# Mutating a minibinder against a bacterial DUF3800 protein

The site on this bacterial DUF3800 domain-containing protein mixes positively charged lysines and arginines with aliphatic and aromatic side chains. A binder must therefore cover nonpolar surface while accommodating charges that are costly to strip of water. All structures and outcomes here come from computational prediction of the interface, not from measurement.

Target sequence: MWYLYLDESGDLGFDFVNKKPSKFFTITILAFSCRDANRQLIKAVKITLRRKLNNTKHQKRIVQELKGTGTTLEIKKYFFDKAKNIKFGIYSITLNKKKVFERLSKNKSRVYNYIARKVLDQIPFEKNHGDRVELIIDKSMAKPEIAEFNFYIRRELESRLAPSISLDIYHWLSHENYGLQAVDLFCWGVFQKYEHKNIEWYEVFAKKVRLDDQFL

Starting binder sequence: MTKEEEREKAKKALEKAKANLKKTEKDLEKKYGDDATEDEENYFLGKARADALLAQIDYDEAN

The 63-residue minibinder meets the target with its second helix. Each design mutates the reference, meaning the best binder so far, and is compared with it.

## 1. R49->M

Following R49->M, the binder is predicted to bind less tightly than the reference. Binder R49 packs against target K99 and hydrogen-bonds to its backbone. Methionine has a long side chain but cannot donate that bond, which may explain the decline, although the mutant cannot be placed reliably on the target.

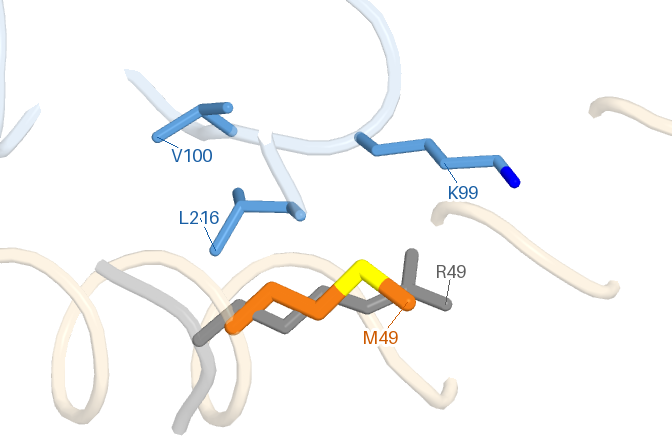
R49->M beside target K99, V100 and L216, with the old side chain gray, the new one orange and target residues blue. In every panel, a dashed line is a polar contact in that particular model; the discussion ignores those that don't recur across predictions.

## 2. R49->E, A50->L, Q56->F

With R49->E, A50->L and Q56->F in place, predicted binding is far weaker. In the reference, these positions touch target K99, the R103/L104 pair and Y114, respectively. Glutamate cannot donate arginine's hydrogen bond, and leucine may crowd the alanine's space. The binding geometry is uncertain, and no mutation can be singled out.

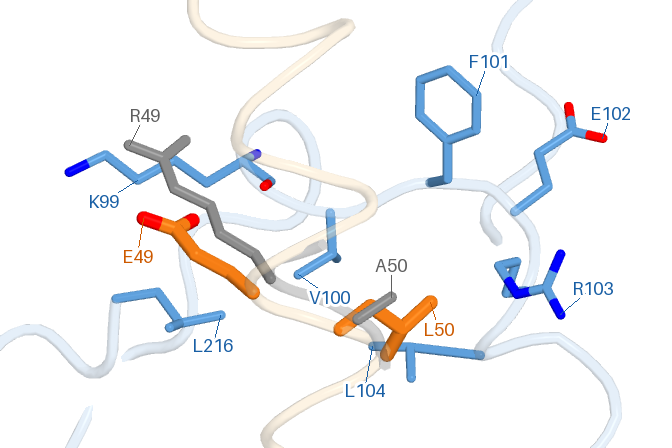
A50->L and R49->E overlaid on the reference pose, near target K99, R103 and L104.

## 3. N42->K, A50->M, D58->Q

For binding, N42->K, A50->M and D58->Q together are predicted to be very harmful. No dependable complex emerges, so the explanation rests on the old contacts. Lysine brings positive charge to a position lying against target K98 and K99, methionine adds bulk beside R103 and L104, and glutamine removes the charge that pairs with R110.

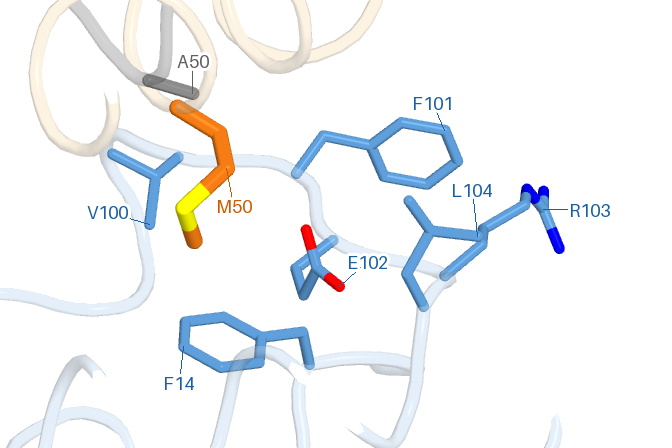
A50->M among target V100, F101, R103 and L104.

## 4. A50->G

A50->G likely leaves complex formation about unchanged. Alanine rests against target R103 and L104, whereas glycine only grazes them and V100. The backbone hydrogen bond between binder G46 and target F101 also disappears. Neither that bond nor the alanine's methyl group appears essential, but the reference keeps A50.

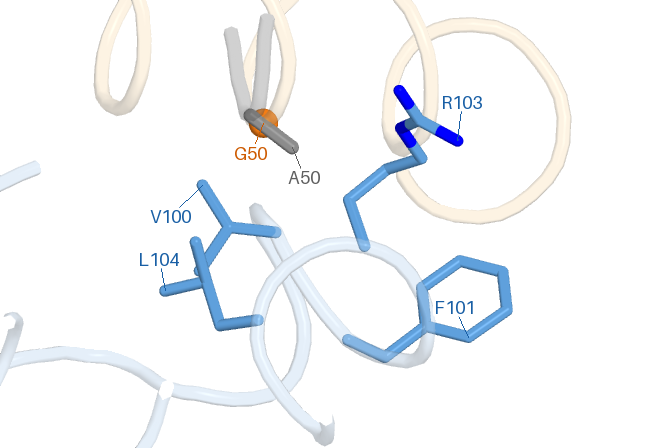
A50->G beside target V100, F101, R103 and L104.

## 5. E38->Y, G46->Q, I57->D

Given E38->Y, G46->Q and I57->D, predicted binding drops sharply, and the binder's placement becomes uncertain. Binder E38 has no persistent contact in the reference. Glutamine adds a side chain where G46 approaches the backbone of target F101, and aspartate replaces nonpolar packing against R110 and Y114 with a short, charged group. Either could disrupt the fit.

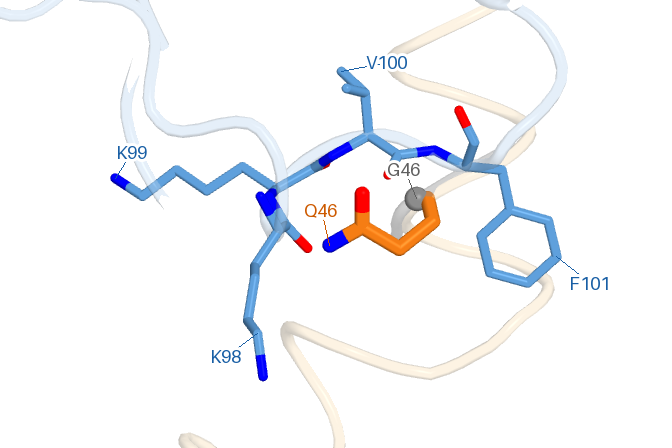
G46->Q overlaid on the reference pose, near target K98, K99, V100 and F101.

## 6. E6->R

The affinity prediction for E6->R is essentially flat. Position 6 lies in the binder's first helix, and neither side chain makes lasting contact with the target, which probably explains why reversing the charge matters so little. The starting binder remains the reference.

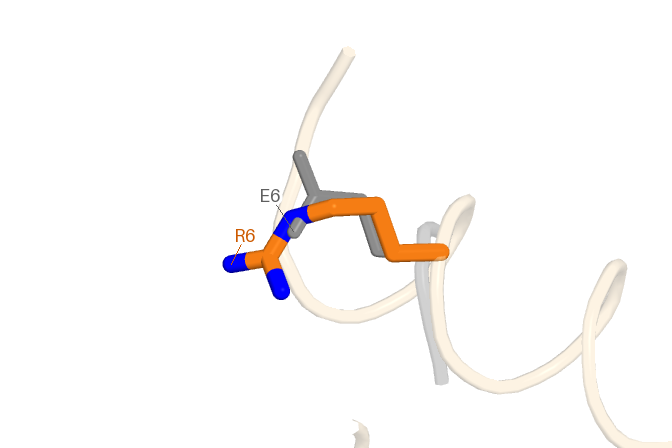
E6->R, with no target residue close enough to be drawn.

## 7. I57->M

Following I57->M, the binder is expected to bind more tightly. Isoleucine packs against target R110 and Y114. Methionine keeps these contacts and also reaches V111, suggesting that a longer, unbranched chain fills this space better.

Binder D60 trades its salt bridge with target R117 for packing and a hydrogen bond with Y114, and binder D39 pairs with target K98. Binder L53 loosens from target L104 and Y114. This design becomes the reference.

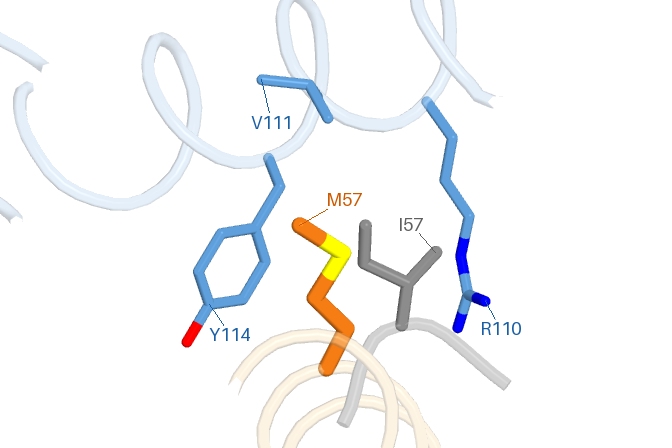
I57->M against target R110, V111 and Y114.

## 8. N42->M, K47->V, L54->F

With N42->M, K47->V and L54->F in place, modelled binding is much weaker. Methionine largely loses the asparagine's packing on target K98 and K99, while valine contacts F101 instead of R103. Phenylalanine adds R103 to the leucine's contacts with L104 and N107. Binder A50, however, loses target V100 and L104, so the substitutions may together unsettle the helix's fit.

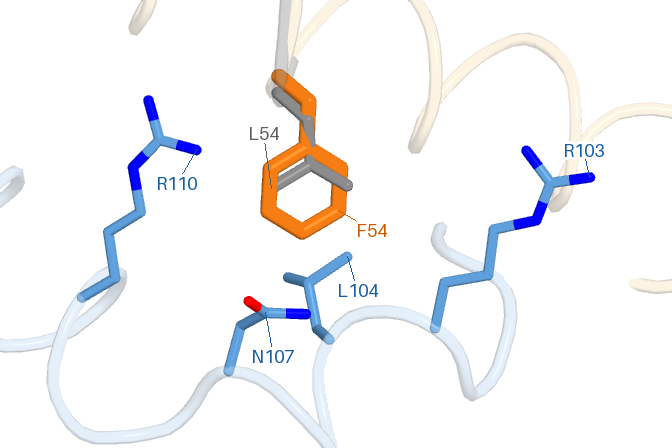
L54->F near target R103, L104, N107 and R110.

## 9. E61->I

For binding, E61->I is predicted to be harmful. Glutamate forms a salt bridge with target R110 and both packs against and hydrogen-bonds to Y152. Isoleucine can supply neither polar interaction and makes only a backbone hydrogen bond to R155. The distant bridge between binder D39 and target K98 also goes. This arginine-rich end of the site appears to favor an acid.

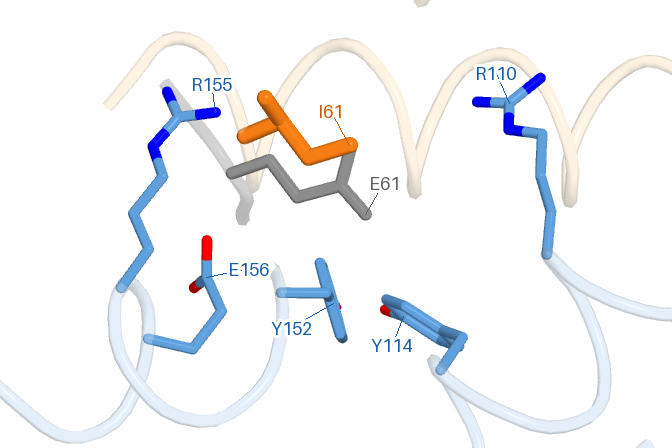
E61->I near target R110, Y152 and R155.

## 10. D39->M, Y43->H, D58->W

The combination of D39->M, Y43->H and D58->W likely disfavors complex formation strongly. Replacing the aspartates removes salt bridges to target K98 and R110, and histidine only brushes F101, where tyrosine packs. Binder R49 also loses its hydrogen bond to the target K99 backbone. The new nonpolar side chains contribute little contact in return, though the individual costs remain unresolved.

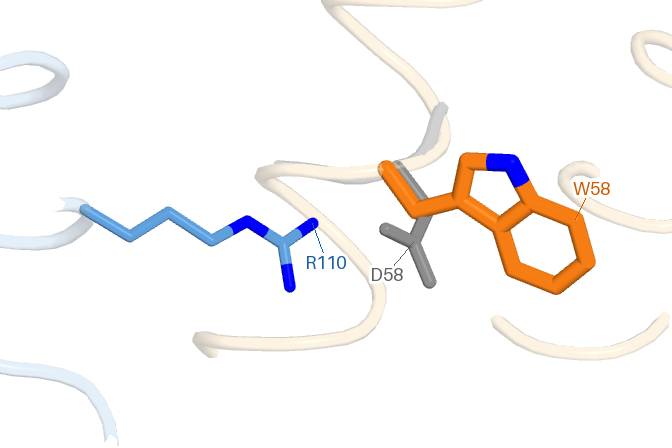
D58->W beside target R110.

## 11. G46->E, D60->Q, E61->Q

Given G46->E, D60->Q and E61->Q, computed binding falls steeply, with no trustworthy arrangement of the complex. In the reference, binder D60 and E61 form salt bridges with target K118 and R110. Glutamine can hydrogen-bond but cannot balance those charges. Glutamate may also be too large for position 46, close to target K99, V100 and R103.

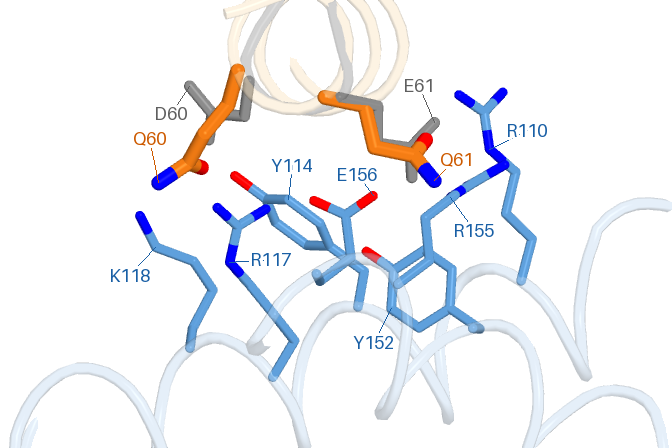
D60->Q and E61->Q overlaid on the reference pose, near target R110, Y114, K118 and Y152.

## 12. D39->R, Y43->W, L53->I

The affinity prediction for D39->R, Y43->W and L53->I is sharply down. Tryptophan preserves packing on target F101, and isoleucine engages L104, F215 and L216 where leucine makes only glancing contacts. Arginine, however, abolishes the salt bridge to target K98, and binder N42 loses K98 and K99. Disruption around these lysines may outweigh the added packing.

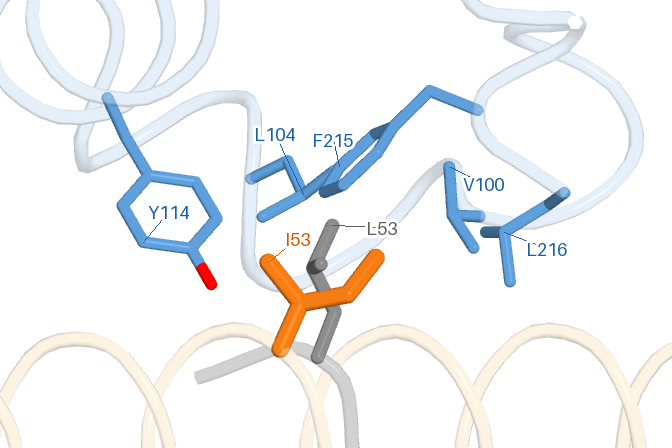
L53->I among target L104, Y114, F215 and L216.

## 13. L28->F, L53->F, E61->D

Following L28->F, L53->F and E61->D, the binder is predicted to bind far more tightly. Leucine 53 only skims target L104 and Y114, whereas phenylalanine packs against both, along with L95, V111, F215 and L216. Its broad ring seems well suited to this hydrophobic pocket.

Aspartate 61 retains the glutamate's interactions with target R110 and Y152 and adds a salt bridge to R117, despite lying near the like-charged E156. Position 28, in the first helix, has no sustained target contact with either side chain. Binder E38 now pairs with target K23.

The pocket packing and added bridges are plausible sources of the gain, but no mutation is isolated. All three carry forward in the new reference.

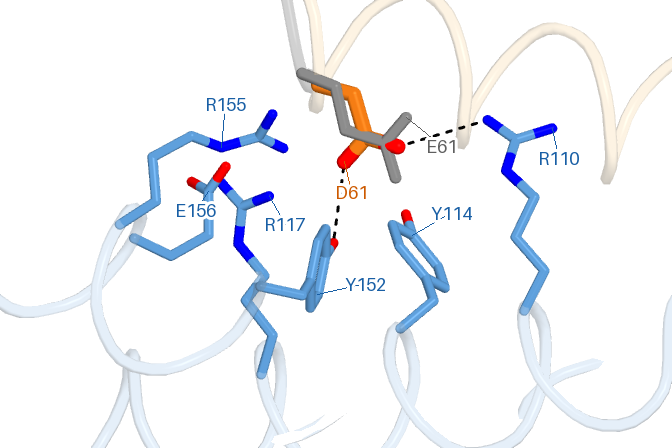
E61->D near target R110, R117, Y152 and E156.

## 14. E38->L, N42->H, D60->E

With E38->L, N42->H and D60->E in place, predicted binding is far weaker. Leucine forfeits the bridge to target K23. Histidine exchanges packing on K98 and K99 for hydrogen bonds to the K98 and V100 backbones, while glutamate keeps Y114 and K118 and adds a bridge to R117. Binder F53 loses target L95, and binder A50 loses V100 and R103, so the new polar contacts may come at the expense of packing.

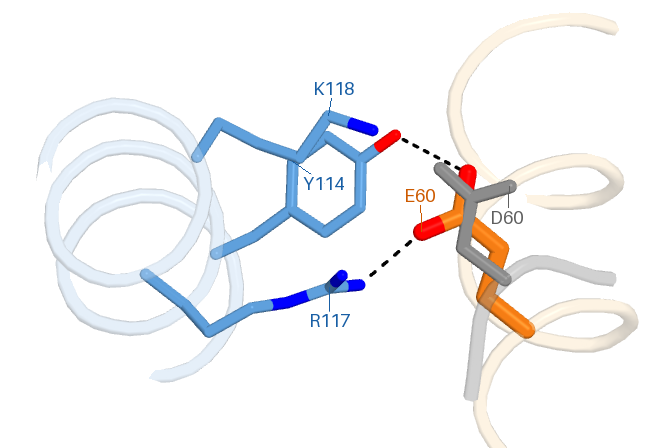
D60->E beside target Y114, R117 and K118.

## 15. D60->E

For binding, D60->E alone is predicted to be very harmful. Glutamate again retains the aspartate's contacts with target Y114 and K118 and reaches R117. Binder D61 loses its own R117 bridge and its hydrogen bond to Y152, gaining a bridge to R155, and binder F53 again loses target L95.

The extra methylene apparently disturbs the neighboring interactions despite conserving charge. This mutation could by itself account for the previous design's decline.

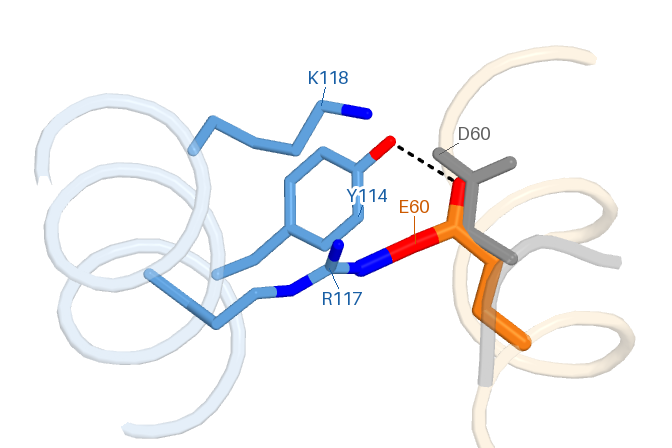
D60->E as a single mutation, with target Y114, R117 and K118.

## 16. E38->D

E38->D likely disfavors complex formation. The shorter acid pairs with target K98 instead of K23, and binder D39 loses its own K98 bridge. Binder E41 gains a bridge to target K99, but binder N42 and Y43 lose their packing on K99 and F101, respectively. Glutamate's reach seems to let the neighboring acids engage separate lysines.

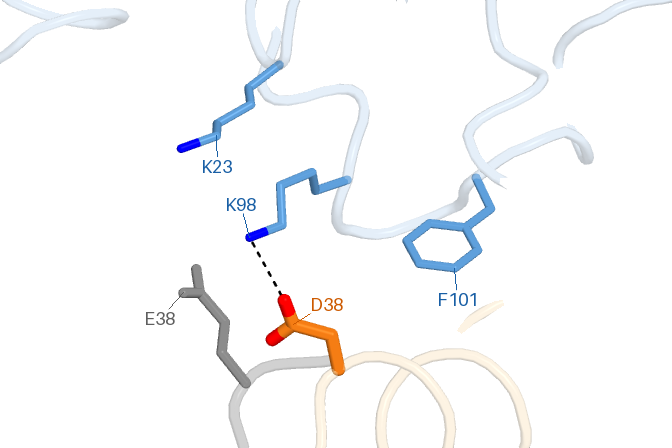
E38->D near target K23, K98 and F101.

## 17. Y43->V, M57->Y, D61->I

Given Y43->V, M57->Y and D61->I, expected binding drops greatly. Valine loses the tyrosine's contact with target F101. Tyrosine 57 keeps R110 and Y114, gives up V111, packs on N113 and Y152, and hydrogen-bonds to N113 and E148. Isoleucine replaces the aspartate's interactions with R110, R117 and Y152 with a backbone bond to R155. That loss echoes design 9, although any of the mutations may contribute.

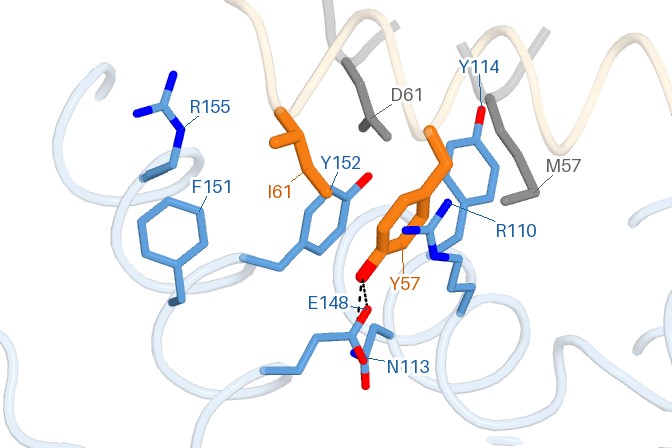
M57->Y and D61->I near target R110, N113, Y114, E148, Y152 and R155.

## What the predictions favor

The best binder is design 13, which carries L28->F, L53->F, I57->M and E61->D. Its interface is confidently modelled, and its predicted binding is far stronger than that of the starting binder.

Final binder sequence: MTKEEEREKAKKALEKAKANLKKTEKDFEKKYGDDATEDEENYFLGKARADAFLAQMDYDDAN

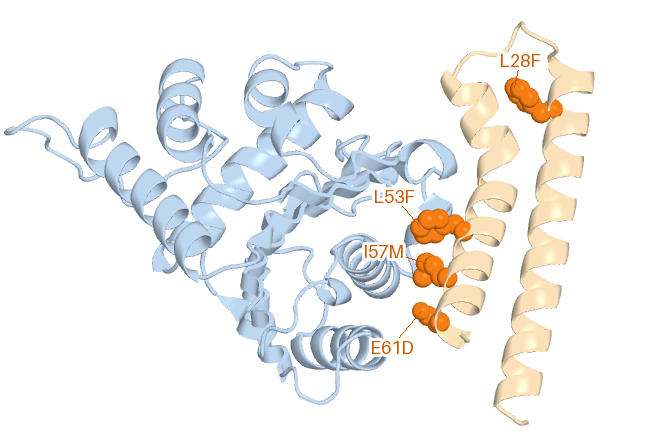
The whole final complex, with the target pale blue, the binder pale orange and side chains that differ from the start as orange spheres.

The predictions favor a nonpolar center on the binder's second helix. Binder F53 occupies the pocket formed by target L95, L104, V111, Y114, F215 and L216, flanked by binder L54 and the flexible M57. Of these, only methionine's benefit is shown in isolation.

Acids of suitable length flank that center. At one end, binder E38 and D39 pair with target K23 and K98. At the other, binder D58, D60 and D61 engage target R110, K118 and R117. The predictions prefer glutamate at 38, aspartate at 60 and an acid at 61. They also favor arginine at 49, which donates a hydrogen bond to the target K99 backbone.

On weaker evidence from combined mutations, binder positions 46 and 50 are best kept small, with N42 and Y43 retained against target F101. The changes to avoid are removing the acids, adding bulk where the helix already lies close, and assuming that aspartate and glutamate are interchangeable.